Interviewer: The target is a MOSC domain-containing protein from Pseudomonadota, and the binder is a 94-residue minibinder. These are the starting sequences.
Target, possibly one domain of the full protein: MATLIGIAKTSKLLAEMEELTEAQIEIDSGLQGDARGTKRQRQISILFEDDWKDACNELGADLSWLTRRANLFVSGMRAPREPGARIKIGNVELEVRVETEPCDLMDKQHKGLRATLEDDWRGGVCCSVQKPGNIKIGNDVKIVRDT
Starting binder: SEETEIALLFLSGFAKGSGTDPDDTEDQKVKDFRKFVKALGEELTGDKEMKKIFSKDLLKLSDDDILKLLKELKNAKGYEKTLEVVKKFVKENN

Co-folded model of the target and the binder:
């Protein structure tokens, strides 16, 4: 069973990530108050715990998921690796648009981190919001099919 | 400065993500670029040259030059190469 285990935002592009226990997800702005949520088709980033752990294990490091600067942290599943995949978190629905490509900022955070994130969408996914709503730590996360 | 280095790395990441969504039009890429660069320029505090570049010089670029800049930024590795590309485009439009 997949579960939402982390929520984070930043009020400014250059500021540190702030952890939350719940958040509002909005059609036009992504995670409410997040400085990076206004990119219309890449509003929310999701990191998957097992993918993150694989990357960290290859480094021999134990890094906080906040190092990735993602909005959401999910346990119990891996990135679906499929543009168009629909992810339901509580009543919120997200559509996967692209993988969150690791950039050179990751190597500034920890030498070698960028390379360990490149394979298998380990760096997570960027999503657009399809159905808005409130999310909170502990919500079920699942892939849904259009029917 | 560290602030400047981080801002350039964010710009590099923005450029690498640009155009990876099949629904992105050229007009939308330019609008997104201007919005992103304006936000970075507003946050910069410690380096007046870099603040001017983000808040003014990059925003003066034509749509076509922004698209060319984004292409070159996708291939730039690290903040130093990113800065080199940015300064090239700013210099060519002064």
């Amino acid at each position: 069973m997949a579960t939402l285990i982390g929520i984070a935002k930043t009020s400014k592009l250059l500021a540190e990530m702030e952890e939350l226990t719940e958040a509002q997800i909005e059609i036009d702005s992504g995670l409410q108050g997040d400085a990076r949520g206004t990119k219309r088709q890449r509003q929310i980033s999701i990191l998957f715990e097992d993918d993150w752990k694989d990357a960290c294990n290859e480094l021999g490091a134990d890094l906080s998921w906040l190092t990735r600067r993602a909005n959401l942290f999910v346990s119990g599943m891996r990135a679906p690796r499929e543009p168009g995949a629909r992810i339901k978190i509580g009543n919120v629905e997200l559509e996967v648009r692209v993988e969150t490509e690791p950039c050179d900022l990751m190597d500034k955070q920890h030498k070698g981190l960028r390379a360990t994130l490149e394979d298998d969408w380990r760096g997570g996914v960027c999503c657009s919001v399809q159905k808005p709503g409130n999310i909170k730590i502990g919500n079920d996360v699942k892939i849904v099919r259009d029917t | 400065s560290e602030e400047t280095e981080i801002a350039l790395l964010f710009l590099s990441g923005f450029a690498k993500g640009s155009g990876t969504d099949p629904d992105d039009t050229e007009d939308q890429k330019v609008k997104d670029f201007r919005k992103f660069v304006k936000a970075l320029g507003e946050e910069l505090t410690g380096d007046k040259e870099m603040k001017k570049i983000f808040s003014k010089d990059l925003l003066k670029l034509s749509d076509d030059d922004i698209l060319k800049l984004l292409k070159e930024l996708k291939n730039a590795k690290g903040y130093e190469k990113t800065l080199e590309v940015v300064k090239k485009f700013v210099k060519e439009n002064n």
What is this protein, and what does the binding site look like?

Designer: MOSC domains take their name from the C-terminal domain of molybdenum cofactor sulfurase. The site here combines grease and positive charge. Target residues Leu13, Leu14 and Leu105 form an oily patch, ringed by Lys12, Lys39, Arg40, Arg42, Arg69, Lys108 and Arg114. Glu101 and Asp104 add some negative charge, and Val98 offers a small nonpolar spot.

Interviewer: How does the starting binder meet it, and where do the verdicts come from?

Designer: Helix 1 of the binder lays Ile6, Leu9 and Phe10 over the Leu105 and Lys108 region, with Glu5 pairing with Lys108. Helix 2 brings Phe36, Leu40 and Glu43 to the Leu13 and Leu14 loop. The loop between the helices faces the arginines. Each verdict on binding comes from scoring the interface of a predicted structure; nothing is measured.

Interviewer: The first candidate is F14L. What does Phe14 do?

Designer: It sits on helix 1 of the binder, with its ring against the target's Lys39. The mutation is predicted to be neutral, so the incumbent stays. Leu14 still covers Lys39, which probably explains the even result: either nonpolar side chain can lie along the lysine. Around it, Ile6 and Leu9 give up contact with Lys108, while Ile6 and Leu44 pick up the target's Leu14.

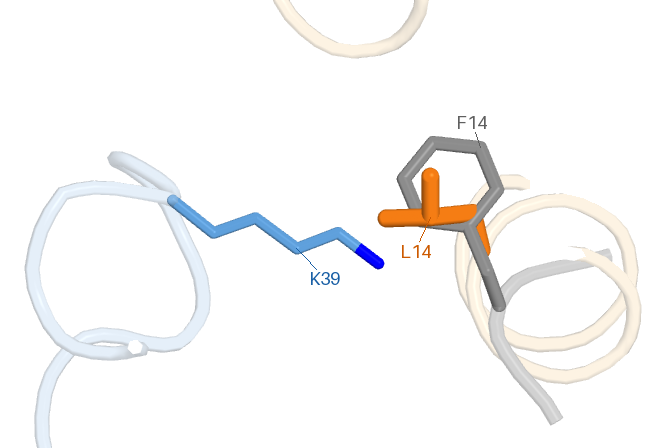
Close-up of F14L, with the old side chain in gray, the new one in orange and the target's Lys39 in blue. Only one of the repeated predictions is pictured each time, with dashes for its possible hydrogen bonds; the text counts only contacts that most of the models share.

Interviewer: Next is A7D, also on helix 1. What is Ala7 near?

Designer: Ala7 just grazes the target's Leu14. The modelled interface deteriorates sharply, and the mutation is dropped. The prediction no longer places the binder with confidence, so there are no new contacts to read. A likely reason is that aspartate puts a charge beside an oily leucine.

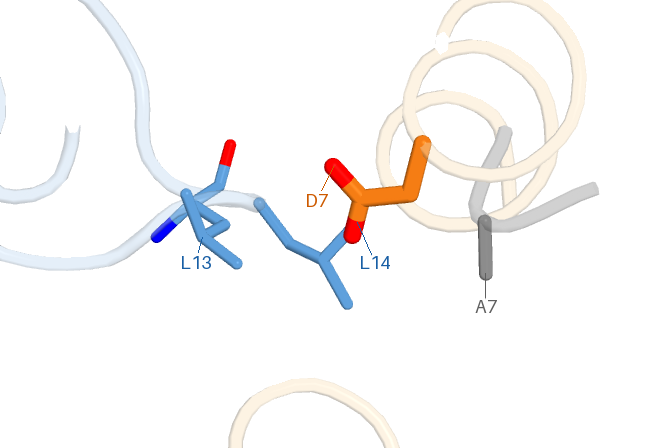
Close-up of A7D, with the variant laid onto the earlier design's pose and the target's Leu13 and Leu14 drawn.

Interviewer: What about G13H?

Designer: Gly13, on helix 1, has only slight contact with the target's Cys103. Swapping it for histidine makes no real difference to predicted binding, and the incumbent is kept. His13 does gain contact with Glu101 and Cys103, but Glu5 and Leu9 lose theirs with Lys108, and Phe10 loses Leu13. The gains and losses may simply offset each other.

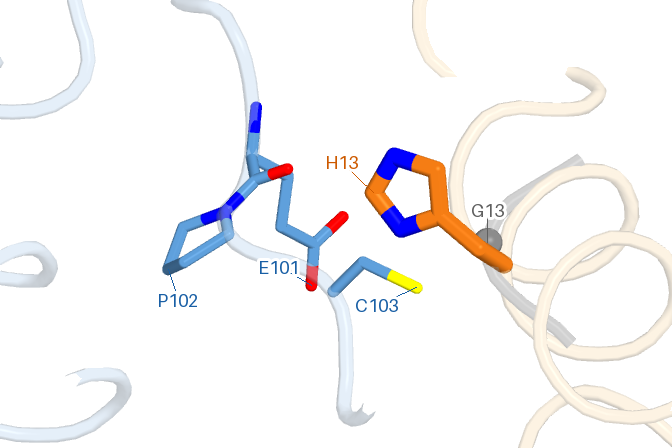
Close-up of G13H, with the target's Glu101, Pro102 and Cys103 drawn.

Interviewer: The next candidate is L44P, just past helix 2. What is Leu44's role?

Designer: A small one: it lightly touches the target's Leu14. Even so, L44P is predicted to impair binding, and it isn't carried forward. The binder loses its confident placement, so the contacts can't explain the loss directly. Proline restricts the backbone, which may disturb the nearby end of helix 2.

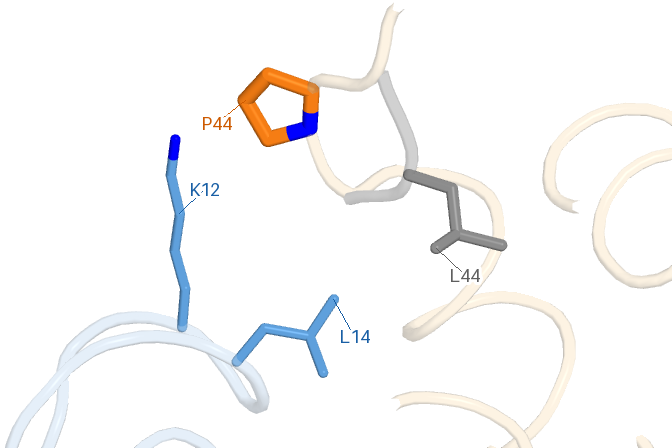
Close-up of L44P, with the variant laid onto the earlier design's pose and the target's Lys12 and Leu14 drawn.

Interviewer: Now the loop between the helices, with T20F. What does Thr20 contribute?

Designer: Thr20 hydrogen-bonds to the target's Arg42. Replacing it brings a predicted gain, and T20F becomes the incumbent. Phe20 keeps a link to Arg42 through its backbone. Next door, Asp21 trades its salt bridge with Arg97 for one with Arg40, and its side chain also hydrogen-bonds to the backbone of Gln41. That tighter hold by Asp21 may be what helps, since the new ring shows no notable contact of its own.

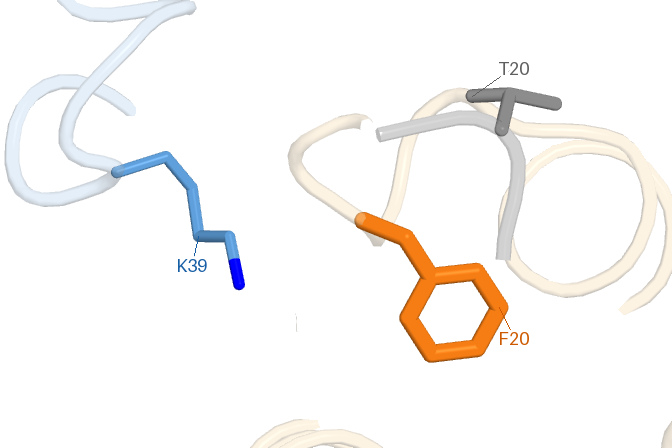
Close-up of T20F, with the old binder laid onto the new pose and the target's Lys39 drawn.

Interviewer: With T20F in place, F10M is tried. Where does Phe10 sit?

Designer: On helix 1, over the target's Leu13, Leu14 and Leu105. The mutation is predicted to be beneficial, and this candidate takes over as the incumbent. Met10 covers the same three leucines, so the contacts don't show why it does better. Perhaps methionine's flexible, unbranched side chain settles more easily among them.

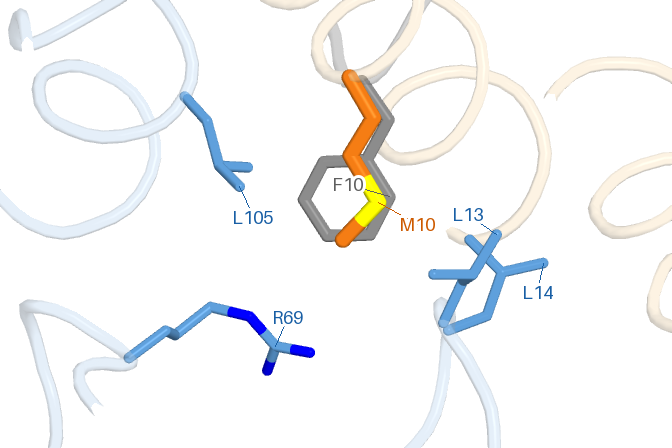
Close-up of F10M, with the target's Leu13, Leu14, Arg69 and Leu105 drawn.

Interviewer: E43Y moves to helix 2. What is Glu43 doing there?

Designer: A good deal. It lies against the target's Lys12, Leu13 and Leu14, and its side chain hydrogen-bonds to the backbone of both leucines. With tyrosine there, the prediction is a large loss, and the incumbent stands. The binder is no longer placed confidently. Tyrosine is bulkier and lacks the negative charge, so it probably can't replace what glutamate does beside Lys12 and the loop backbone.

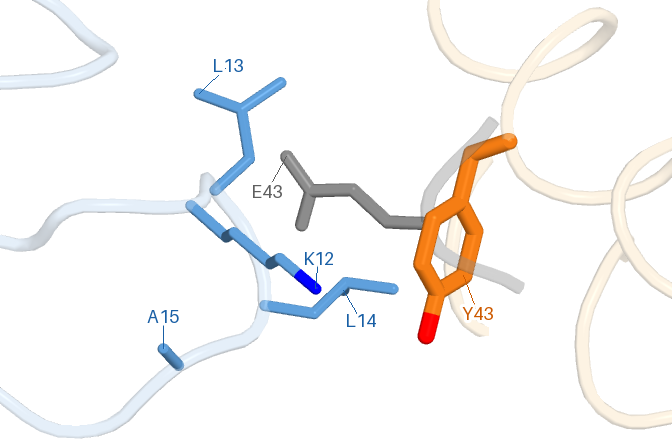
Close-up of E43Y, with the variant laid onto the earlier design's pose and the target's Lys12, Leu13, Leu14 and Ala15 drawn.

Interviewer: L9A/Q28L changes both helices at once. What do the two old residues touch?

Designer: Leu9, on helix 1, covers the target's Asp104, Leu105 and Lys108. Gln28, on helix 2, rests on Arg40. Together the mutations are predicted to be strongly deleterious, and neither is kept. Ala9 no longer reaches Lys108, and Leu28 has little contact with Arg40. Phe20 also loses its backbone hydrogen bond to Arg42. The smaller alanine probably leaves helix 1 short of contact, but the pair can't be separated here.

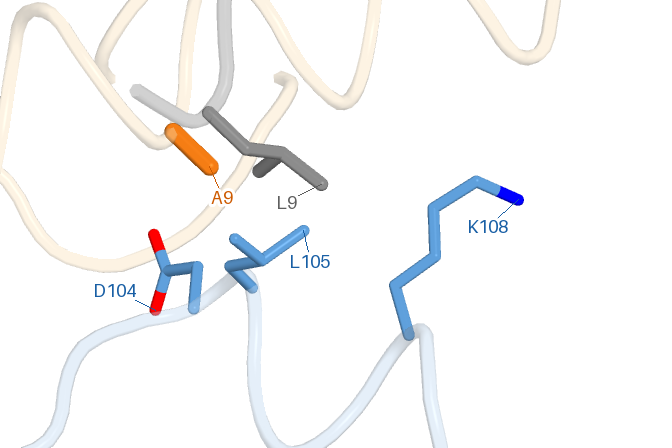
Close-up of L9A from the candidate L9A/Q28L, with the target's Asp104, Leu105 and Lys108 drawn.

Interviewer: L40N is next, on helix 2. What is Leu40's job?

Designer: It packs against the target's Leu13 and Leu14, grease on grease. The modelled interface becomes far worse with asparagine, so the incumbent doesn't change. Asn40 has only faint contact with the two leucines, and Ile6 loses Leu14 as well. A polar side chain is likely a poor partner for that patch, and a new salt bridge between Asp32 and Arg40 doesn't make up for it.

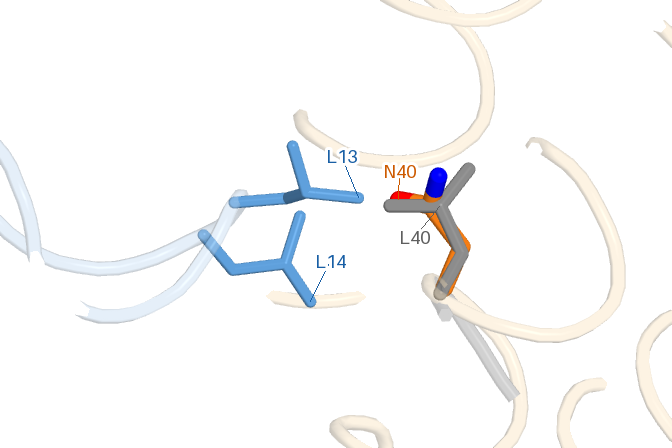
Close-up of L40N, with the target's Leu13 and Leu14 drawn.

Interviewer: E5L swaps charge for grease on helix 1. What does Glu5 hold?

Designer: The target's Lys108, through both close contact and a salt bridge. Losing the glutamate is predicted to impair binding, and E5L is set aside. Leu5 still touches Lys108, but without a charge to pair with it. Glu2 takes up a salt bridge to the same lysine, yet the result remains worse, which suggests that the negative charge at position 5 matters.

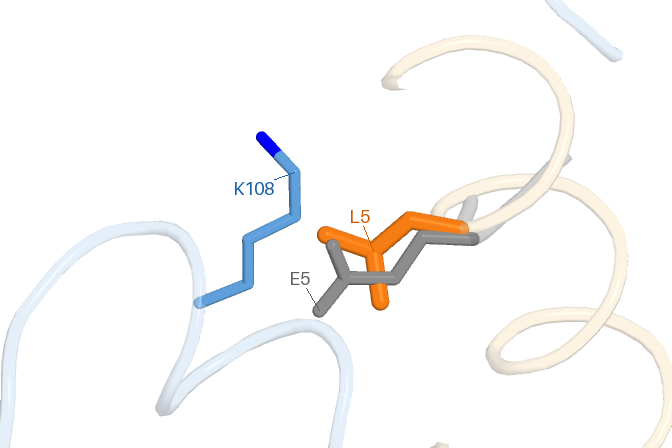
Close-up of E5L, with the target's Lys108 drawn.

Interviewer: And F36Y, back on helix 2?

Designer: Phe36 lies against the target's Leu13. Here the prediction is neutral, and the incumbent carries on unchanged. Tyr36 keeps that contact. The aromatic ring is retained, and the added hydroxyl seems to be tolerated.

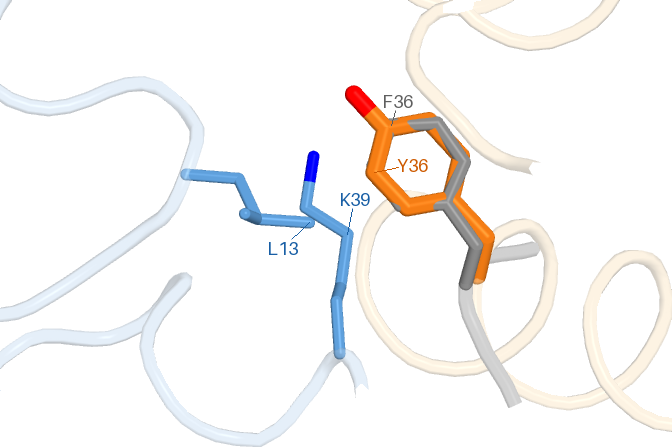
Close-up of F36Y, with the target's Leu13 and Lys39 drawn.

Interviewer: E3Y is another change to tyrosine, this time near the start of helix 1. What does Glu3 reach?

Designer: Very little, just the fringe of the target's Leu14. Predicted binding is essentially unchanged, and the mutation isn't adopted. Tyr3 has the same marginal contact, so this position probably sits too far out to matter much.

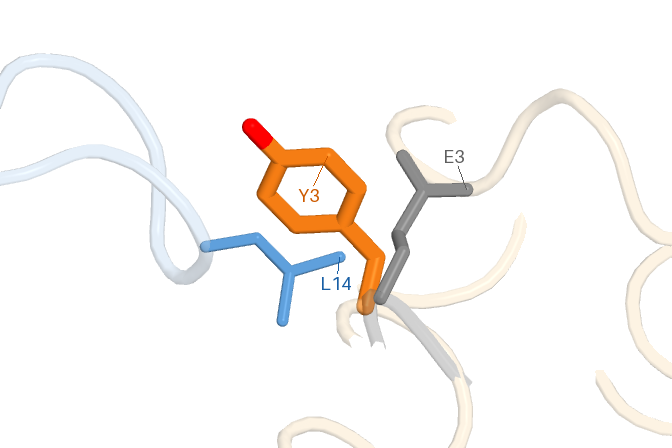
Close-up of E3Y, with the target's Leu14 drawn.

Interviewer: K16E reverses a charge at the far end of helix 1. What surrounds Lys16?

Designer: The target's Glu101 and Asp104, though it makes only light contact with them. Despite those acidic neighbors, K16E is predicted to improve binding, and it joins the incumbent. Glu16 forms a salt bridge with Arg114 while sitting close to Asp104, which has the same charge. The pairing with Arg114 probably outweighs that repulsion.

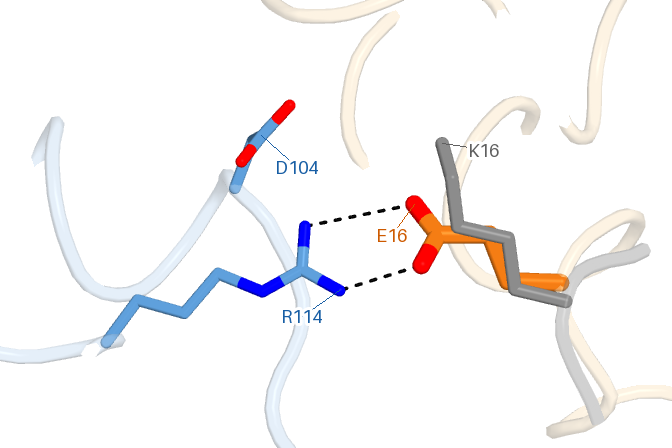
Close-up of K16E, with the target's Asp104 and Arg114 drawn.

Interviewer: S18N/P22L makes two changes in the connecting loop. What do Ser18 and Pro22 do?

Designer: Ser18 skims the target's Arg42, while Pro22 lies against Gln41 and Val98. The modelled interface improves, and both mutations are carried forward. Asn18 lightly touches Glu101 and Cys103 as well as Arg42. Leu22 stays on Val98 and adds a backbone hydrogen bond to Gln41, though Asp23 loses its own bond to that residue. The new backbone bond may help, but nothing here tells the two mutations apart.

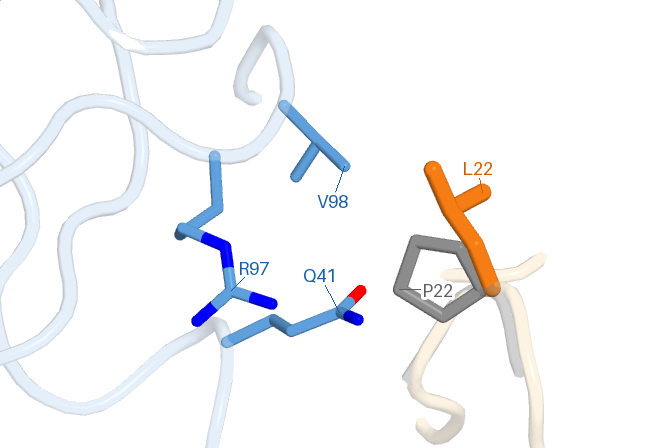
Close-up of P22L from the candidate S18N/P22L, with the target's Gln41, Arg97 and Val98 drawn.

Interviewer: E43V returns to Glu43. Has its role changed?

Designer: No, it still touches Lys12, Leu13 and Leu14 and bonds to the backbone of the two leucines. Valine brings a large predicted loss, so Glu43 stays. Val43 touches Lys12 and Leu14 but loses Leu13 and both hydrogen bonds. As with tyrosine, the likely problem is the missing acidic group.

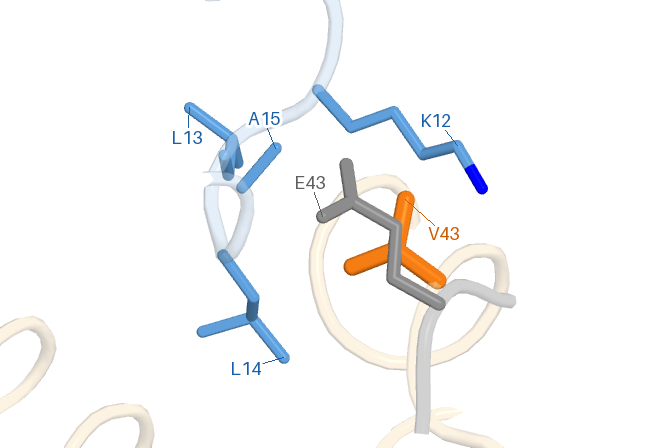
Close-up of E43V, with the target's Lys12, Leu13, Leu14 and Ala15 drawn.

Interviewer: F20W tries a larger aromatic in the loop. What is Phe20 holding now?

Designer: Its backbone hydrogen-bonds to the target's Arg42. Tryptophan is predicted to be strongly deleterious, and Phe20 is retained. Trp20 keeps the backbone bond, but Asp21 loses its bond to the backbone of Arg40, and Leu22 comes off Val98. The extra bulk may be pushing the neighboring residues out of place.

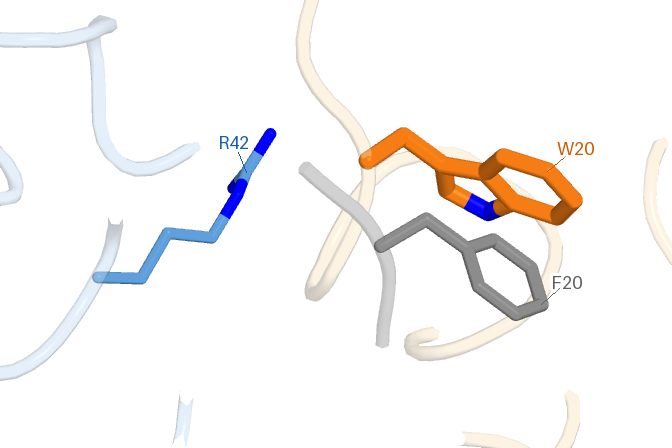
Close-up of F20W, with the target's Arg42 drawn.

Interviewer: N18P revisits position 18. What is Asn18 touching?

Designer: It has light contact with the target's Arg42, Glu101 and Cys103. With proline, the predicted loss is large, and the incumbent holds. Pro18 keeps only a trace of contact with Glu101. Gly17 and Phe20 both lose their backbone hydrogen bonds to Arg42, and Asp21 loses its bond to the backbone of Arg40. Proline's rigid ring probably doesn't suit the shape this loop needs.

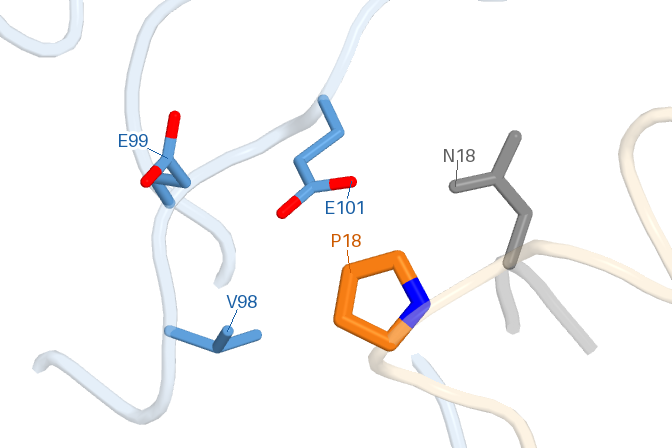
Close-up of N18P, with the old binder laid onto the new pose and the target's Val98, Glu99 and Glu101 drawn.

Interviewer: Which design stands at the end?

Designer: The incumbent from S18N/P22L, which carries F10M, K16E, S18N, T20F and P22L. Its modelled interface is confident and far better than the starting design's.
Final binder: SEETEIALLMLSGFAEGNGFDLDDTEDQKVKDFRKFVKALGEELTGDKEMKKIFSKDLLKLSDDDILKLLKELKNAKGYEKTLEVVKKFVKENN

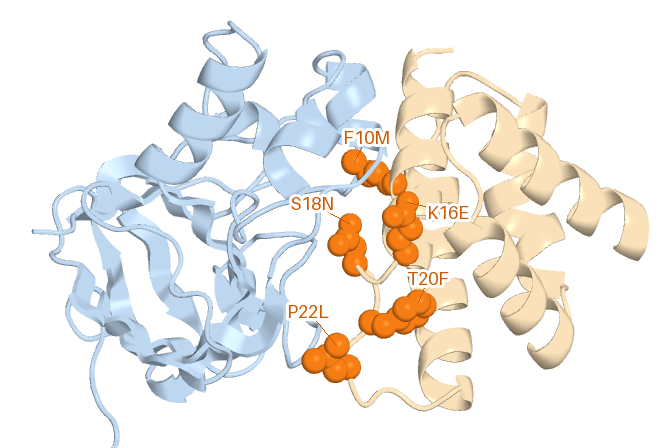
The whole final complex, with the target in pale blue, the binder in pale orange and the side chains that differ from the start as orange spheres.

Interviewer: So what does this target want from a binder?

Designer: The predictions favor grease at the center and acid around it. On helix 2, position 40 needs a nonpolar side chain such as leucine for the target's Leu13 and Leu14, and position 36 accepts phenylalanine or tyrosine. Position 43 should stay glutamate, since both tyrosine and valine fail there. On helix 1, methionine is favored over phenylalanine at position 10, and leucine at position 9 looks worth keeping, though its loss is tested only alongside Q28L. Glutamate suits position 5, facing Lys108, and position 16, within reach of Arg114.

In the loop, phenylalanine is favored at position 20 over both threonine and tryptophan, with Asp21 beside it holding the Arg40 and Gln41 stretch. Asparagine at 18 and leucine at 22 are favored as a pair, with their separate shares unknown.

What to avoid is a charge at position 7, proline at 18 or 44, and extra bulk at 20. Positions 3, 13 and 14 look tolerant of the single changes tried, so they offer less to gain.